# Shaping a nanobody against a tryptophan-bearing face of CBM2

The surface this nanobody covers is mostly β-strand, edged by loops and carrying two tryptophans among polar side chains. It belongs to a CBM2 domain-containing protein from Actinomycetes. All structures and shifts in binding described here are computed, and none has been checked by experiment.

Target: MQPTTPAGACTATLRTTGTWPGGFQAEVTVTAGSAGLSGWTVGWSSSSFTVSQLWSGEVSSSGSGVTVRNAAWNGTLPAGGSTTFGFIGTGTPATPTLSCA

Starting nanobody: QVQLQESGGGLVQPGGSLRLSCAASGFTDDSYLESWVRQAPGEGREWVSYIIPSAGIIYYARSVKGRFTIARDNVKNTLYLLMDSLKSDDTAVYYCARISFSRYSGRSETHWGQGTQVTVSS

Predicted structure:
Amino acid sequence: MQPTTPAGACTATLRTTGTWPGGFQAEVTVTAGSAGLSGWTVGWSSSSFTVSQLWSGEVSSSGSGVTVRNAAWNGTLPAGGSTTFGFIGTGTPATPTLSCA
Amino acid sequence: QVQLQESGGGLVQPGGSLRLSCAASGFTDDSYLESWVRQAPGEGREWVSYIIPSAGIIYYARSVKGRFTIARDNVKNTLYLLMDSLKSDDTAVYYCARISFSRYSGRSETHWGQGTQVTVSS
């Protein structure tokens, strides 16, 4: 058993799943910590891309910061459970550090 | 069953015009990317143009900007590529492609048409 349970309520990981000129598609997996989740918020900052379309979540942006809250149907997770949201980015693909709470 | 049906390719002289069509059927997606992608003999695929209607985004490759116009008829669910001032470098198979986004899983599916040949010969 290598990974310790995350200190926060959840973790989030981003994968770039497709690229084209000026844009890309990404998937973000949200994994609940040992207490489970009754809602989640993922955040990041990036100067290399902006979110142009997002699904399975509710996005808001301010400056370089992006916040994604759970949709109505995917916010409750058992301990160790996971869900995914996806988006289209405009700009250069990157894997910023993600916060999850 | 989803389907993309392309038409409108053909042989044309340099400086000529063509209109490609891509009729979409069976899609129930809420958001998508629709595109024209071309492949010249012996070369890789090149994104020519795409549209993301829900985001109001349109893209053109530099090699076609100002000469090609992407457009969509939402009633007919048909994507168009209006090609003007055609050059021999535009000779390729042109594919219609649609990325359908799933609002429930964060996943998407890409669908391709059969391709239509455009030949510009002097």

Numbering is sequential along each chain, without an antibody scheme. Initially, binder Leu33, Trp47, Tyr50 and Ile99 gather around target Trp20, while CDR3 reaches target Trp55. Each variant is made from the baseline, the best design so far.

## Y50R, I52W and S105Q

Binder Tyr50, in CDR2, packs against target Trp20 and hydrogen-bonds to it and the Pro21 backbone. Binder Ile52 grazes target Ile88, and binder Ser105 grazes target Ser56 and Thr84. With all three replaced, predicted affinity decreases sharply. No reliable pose emerges; losing the tyrosine is one plausible cause.

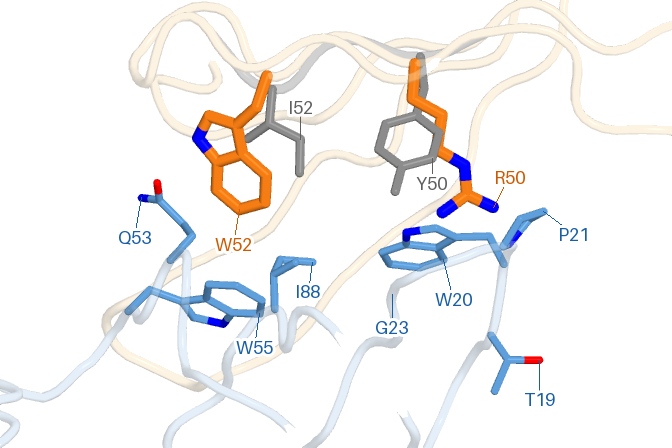
Y50R and I52W on the baseline pose, with old side chains gray, new ones orange, and target residues, including Trp20, Pro21 and Ile88, blue. In every panel, a dashed line is a polar contact in that particular model; the text follows the consensus of the predictions, so the two can differ.

## L33M

Binder Leu33, in CDR1, rests against target Trp20. Methionine leaves predicted affinity essentially unchanged, and leucine stays. The new side chain meets the same ring, suggesting that a flexible hydrophobe of similar volume does the same job.

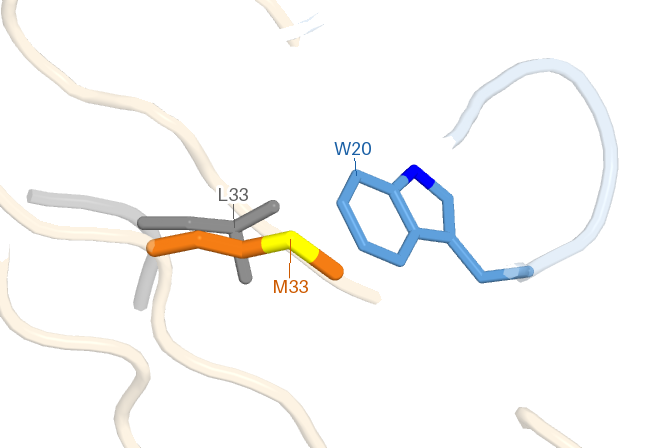
L33M beside target Trp20.

## F101I

Binder Phe101, in CDR3, lies against target Trp55 and Ile88. The modelled interaction gets weaker with isoleucine. The pose is uncertain, but the smaller side chain may cover this patch less well in the present loop.

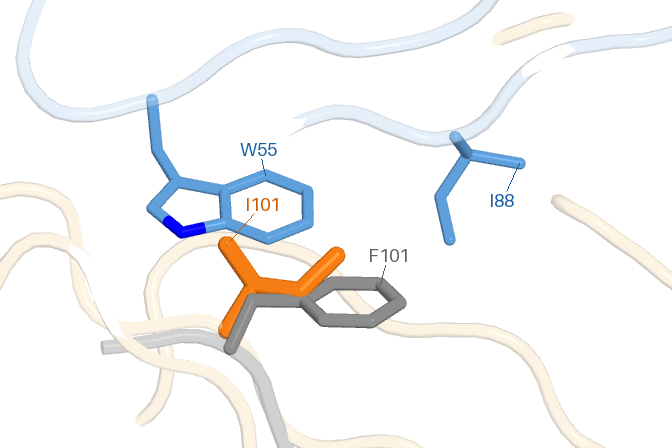
F101I with target Trp55 and Ile88.

## Y50F

This edit removes only the hydroxyl of binder Tyr50, the residue hydrogen-bonded to target Trp20 and the Pro21 backbone. Predicted affinity decreases. No dependable pose remains to inspect, but the ring alone seems insufficient without its polar tip.

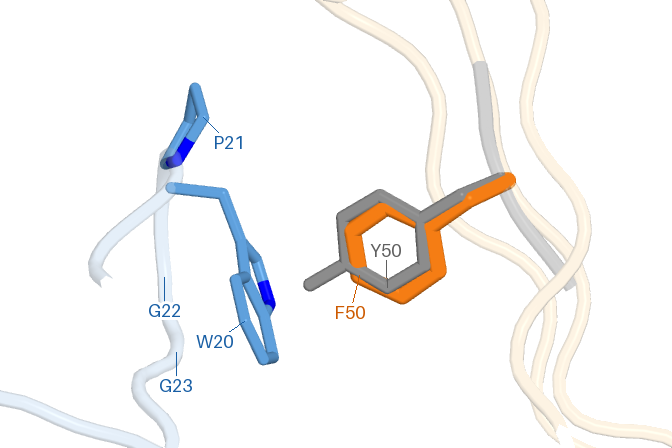
Y50F on the baseline pose, near target Trp20 and Pro21.

## I99Y, R103K and Y104N

In CDR3, Ile99 contacts target Trp20, the backbone of binder Arg103 hydrogen-bonds to target Ser56, and binder Tyr104 leans on target Trp73. Changing them together makes the modelled interaction weaker. Placement becomes uncertain; tyrosine might crowd target Trp20, though no edit is isolated.

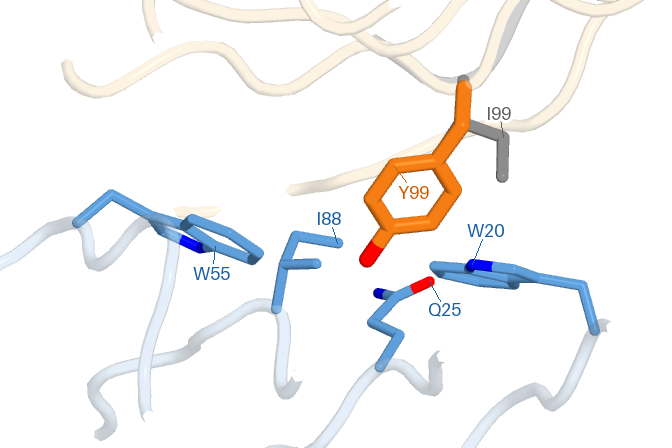
I99Y on the baseline pose, near target Trp20, Gln25, Trp55 and Ile88.

## R107D

Binder Arg107, in CDR3, only brushes target Glu27 and Trp55. With aspartate, predicted affinity increases, and this variant becomes the baseline.

Asp107 forms a salt bridge with target Arg15 and a backbone hydrogen bond to target Gln25, although it sits near the like charge of target Glu27. Elsewhere, binder Tyr50 gains packing against target Pro21, binder Phe101 reaches target Trp20, and the binder's Gly106 backbone bonds to target Thr17. Replacing arginine may let the loop settle differently, so the gain need not come from the charge pair.

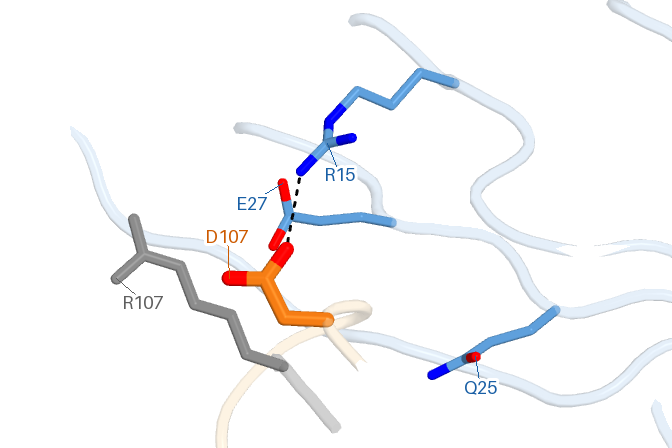
R107D with target Arg15, Gln25 and Glu27.

## L33M, I52V and S105L

Binder Leu33 and Ile52 now both touch target Trp20, and the binder's Ser105 backbone hydrogen-bonds to target Trp55. The modelled interaction gets much weaker with these edits, and no convincing pose appears. Since L33M alone is tolerated on the starting design, suspicion falls on the other two or the combination.

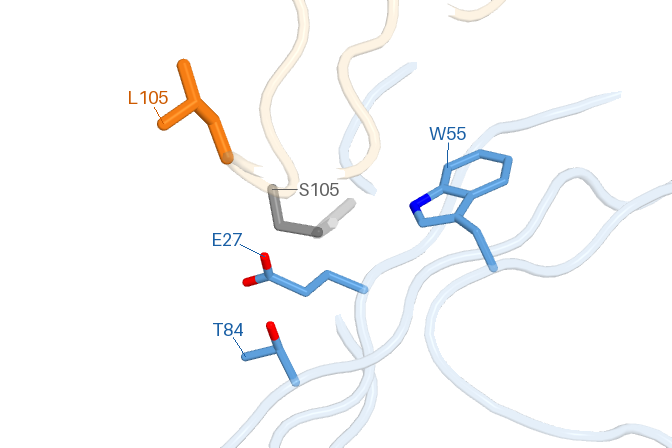
S105L on the baseline pose, near target Glu27, Trp55 and Thr84.

## L33V

Binder Leu33, against target Trp20, becomes a shorter, β-branched valine. Predicted affinity decreases steeply. The complex cannot be placed reliably, but valine plausibly falls short of a ring that leucine and methionine both reach.

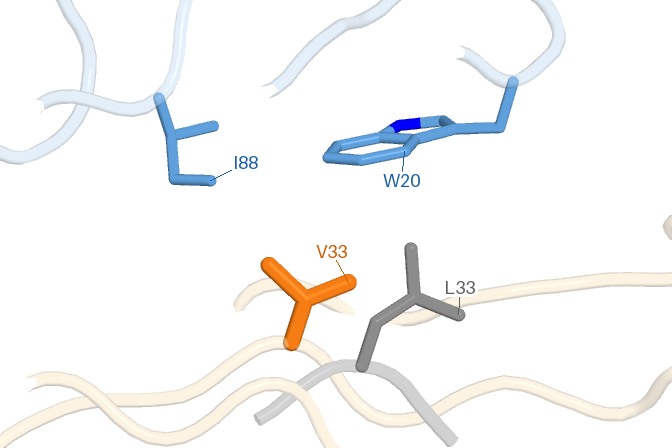
L33V with target Trp20 and Ile88.

## S31I, F101I and Y104G

Binder Ser31, in CDR1, hydrogen-bonds to target Gln53. Binder Phe101 contacts target Trp20, Gln25, Trp55 and Ile88, while binder Tyr104 now only skims target Trp55, Ser56 and Thr84. The modelled interaction gets stronger, and all three edits join R107D in the baseline.

Ile31 packs against target Gln53 and Trp55, Ile101 keeps the phenylalanine's partners except Trp20, and Gly104 just grazes target Glu27. Binder Arg103 settles against target Trp55, and binder Ser108 bonds to the target's Thr17 backbone. Backbone hydrogen bonds disappear from binder Ser102 and Ser105 to target Trp55, and from binder Asp107 to target Gln25.

New packing around target Trp55 may outweigh those losses, perhaps helped by glycine's flexibility. F101I alone is unfavorable on the starting design, so either its effect depends on context or its companions compensate.

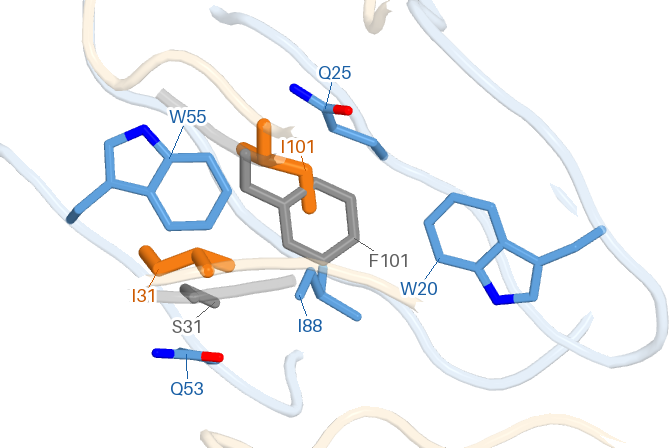
F101I and S31I with target Trp20, Gln25, Gln53, Trp55 and Ile88.

## I31P

Proline replaces binder Ile31, which lies across target Gln53 and Trp55. A large decrease in predicted affinity follows. Pro31 scarcely reaches Gln53 and loses Trp55, and its constrained backbone may also distort CDR1.

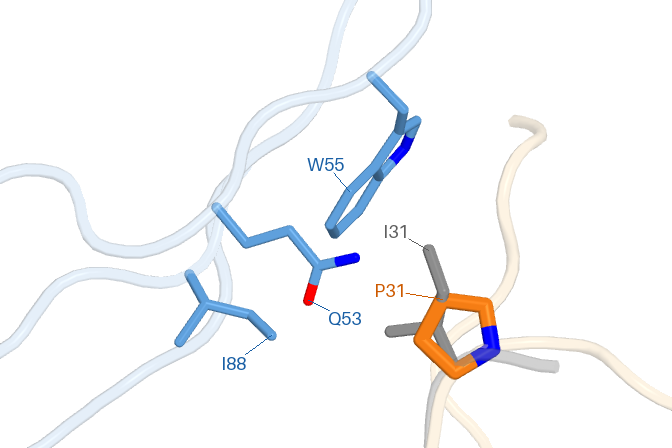
I31P with target Gln53, Trp55 and Ile88.

## D107K

This edit reverses the charge of binder Asp107, the salt-bridge partner of target Arg15. Predicted affinity holds about level, and the baseline keeps aspartate. Lys107 makes only glancing contact with target Gln25. The bridge therefore seems dispensable, and the contacts do not explain why lysine does as well.

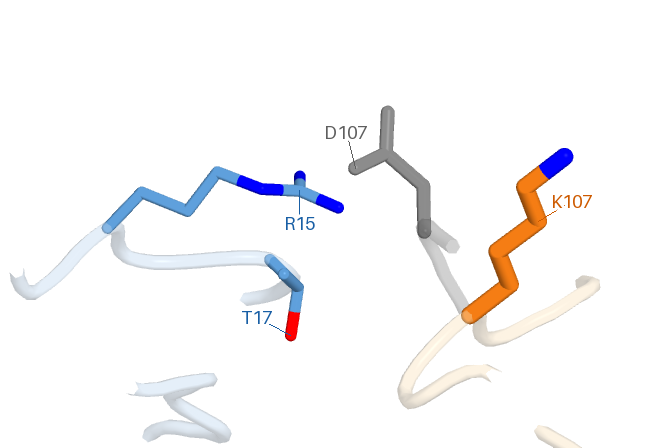
D107K with target Arg15 and Thr17.

## S54R

Binder Ser54, in CDR2, hydrogen-bonds to target Gln53. Arginine makes the modelled interaction much weaker. It hardly meets Gln53, and binder Ser108 loses a hydrogen bond to the target's Thr17 backbone. A long side chain probably cannot reproduce serine's close approach.

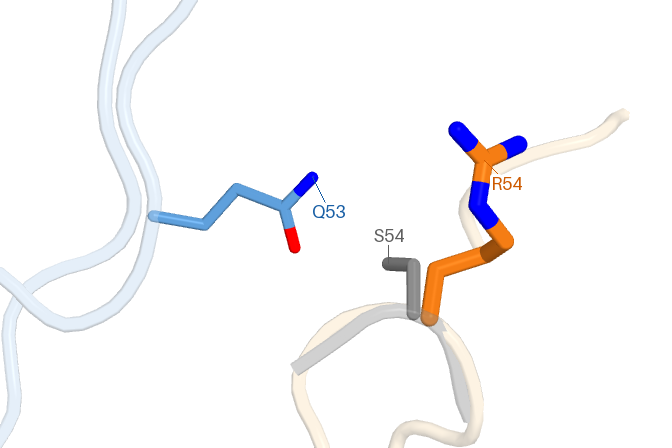
S54R beside target Gln53.

## I31Y, S54L and S108L

Binder Ile31 contacts target Gln53 and Trp55, while binder Ser54 and Ser108 hydrogen-bond to target Gln53 and Thr17, respectively. Predicted affinity decreases greatly when all three are enlarged. No trustworthy pose results; added bulk and the loss of both serine hydroxyls could each contribute.

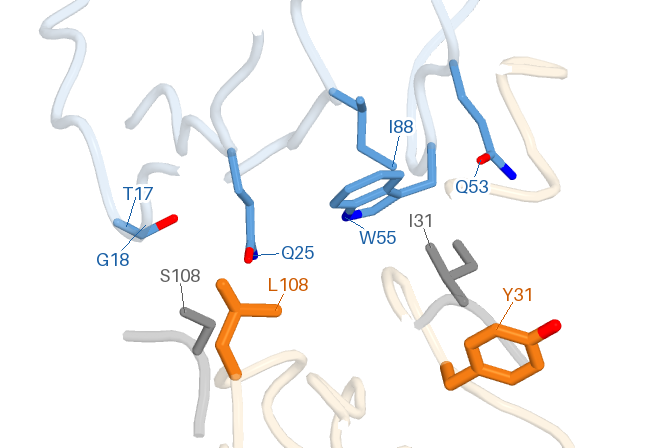
S108L and I31Y on the baseline pose, near target Thr17, Gln53 and Trp55.

## I31W

Tryptophan takes the place of binder Ile31 against target Gln53 and Trp55. The modelled interaction gets far weaker. Trp31 keeps Gln53 but trades Trp55 for target Ile88, which binder Ile52 no longer contacts. The indole seems to disturb its neighbor's packing.

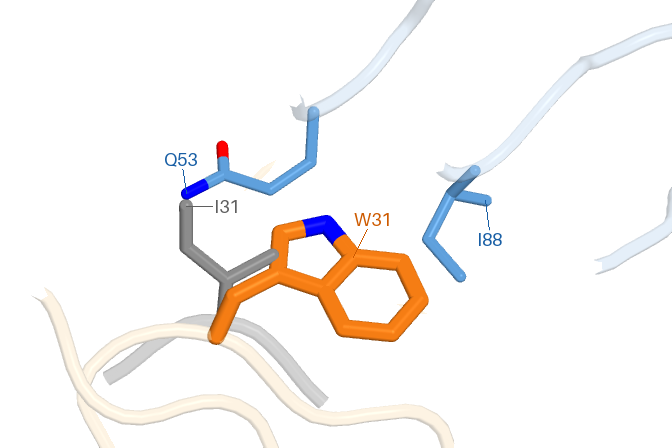
I31W near target Gln53 and Ile88, with the baseline binder laid onto the new pose.

## I52P, S54T and R103Y

Binder Ile52 touches target Trp20 and Ile88, binder Ser54 bonds to target Gln53, and binder Arg103 rests on target Trp55. Predicted affinity decreases sharply. The nanobody adopts another pose, with Pro52 on target Gln25, Thr54 on target Trp20 and Tyr103 on target Gly22. Proline may reshape CDR2, but the effects cannot be separated.

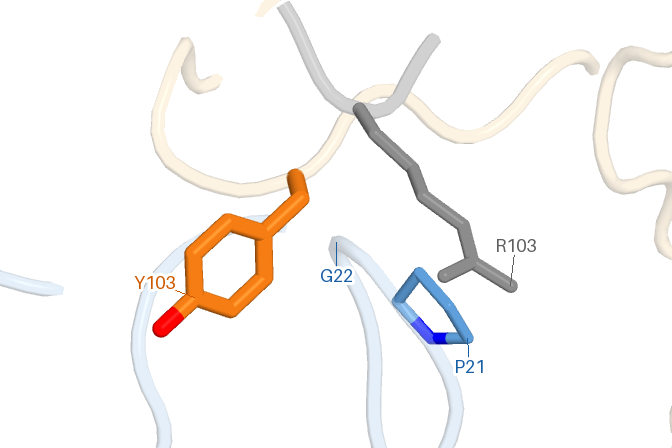
R103Y near target Pro21 and Gly22, with the baseline binder laid onto the new pose.

## L33F

Binder Leu33, beside target Trp20, becomes aromatic. The modelled interaction gets much weaker, leaving no well-defined pose. Taken with valine and methionine, this suggests a space that needs leucine's reach but cannot accommodate a rigid ring.

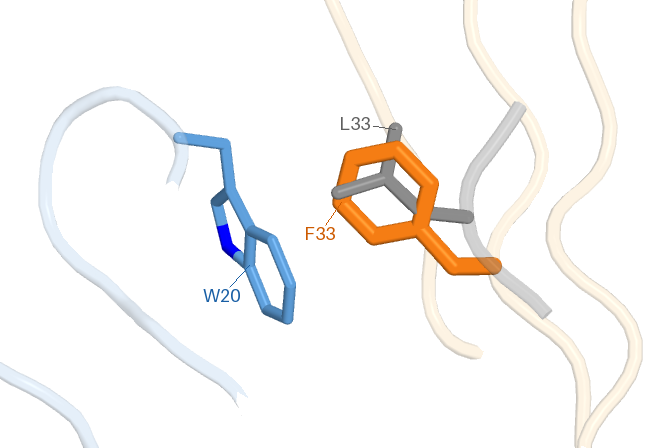
L33F beside target Trp20.

## I101F, D107R and E109Y

Binder Ile101 contacts target Gln25, Trp55 and Ile88, binder Asp107 pairs with target Arg15, and binder Glu109 has no consistent partner. Restoring two starting residues while adding tyrosine decreases predicted affinity greatly. The pose is unresolved; arginine's return may undo the earlier gain, though any of the edits could contribute.

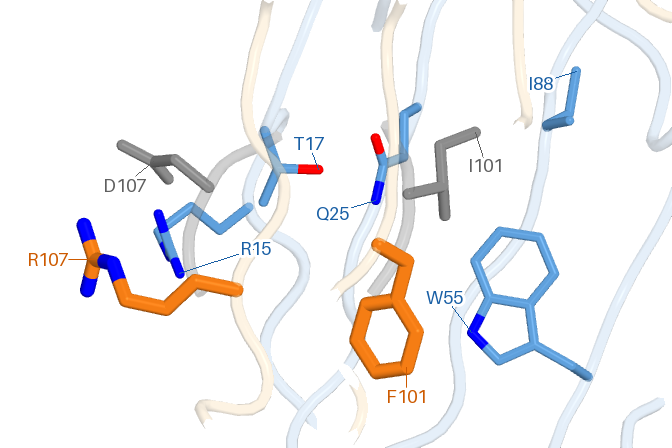
I101F and D107R on the baseline pose, near target Arg15, Gln25, Trp55 and Ile88.

## I31F

Phenylalanine replaces binder Ile31 at its contact with target Gln53 and Trp55. The modelled interaction gets far weaker, and the nanobody has no clear placement. As with tryptophan, shape appears to matter more than hydrophobicity alone.

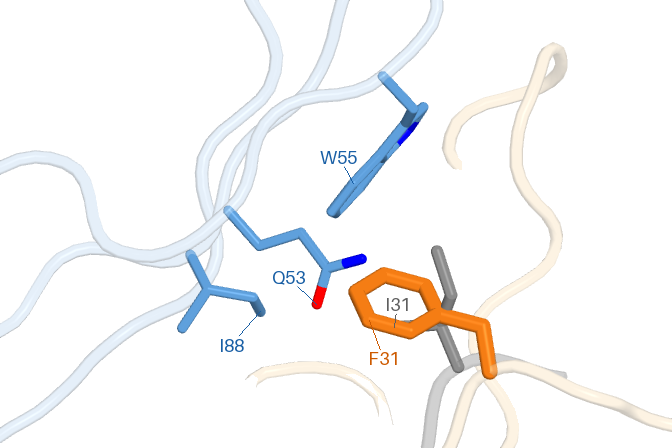
I31F with target Gln53, Trp55 and Ile88.

## The design with S31I, F101I, Y104G and R107D

The best design carries these four edits. Its predicted affinity is far higher than the starting nanobody's, with moderate confidence in the modelled interface.

Final sequence: QVQLQESGGGLVQPGGSLRLSCAASGFTDDIYLESWVRQAPGEGREWVSYIIPSAGIIYYARSVKGRFTIARDNVKNTLYLLMDSLKSDDTAVYYCARISISRGSGDSETHWGQGTQVTVSS

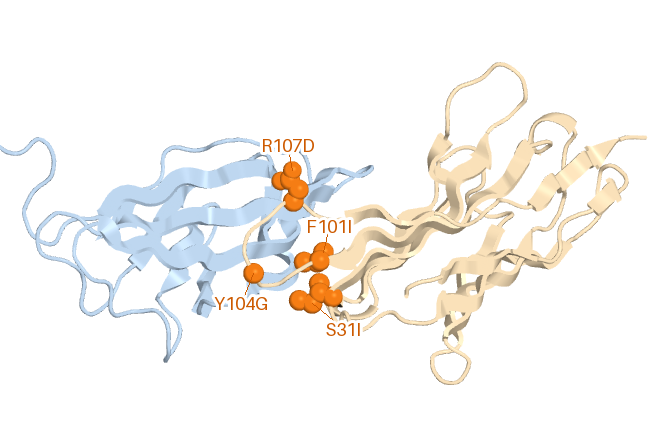
The final complex, with the target pale blue, the binder pale orange and side chains changed from the start as orange spheres.

The predictions favor close packing around both target tryptophans. Binder Leu33, Trp47, Tyr50, Ile52 and Ile99 surround target Trp20, with binder Tyr59 against target Pro21. Binder position 33 suits leucine or methionine, and position 50 suits tyrosine with its hydroxyl. Target Trp55 is covered by binder Ile31, Ile101 and Arg103, although the two isoleucines are favored only as a set with Gly104.

At the polar edges, the models favor small hydrogen-bonding residues: binder Ser54 at target Gln53 and, less directly tested, binder Ser108 at target Thr17. Binder position 107 prefers aspartate to arginine but also accepts lysine. The predictions argue against proline or aromatics at binder position 31, valine or phenylalanine at 33, and arginine at 54.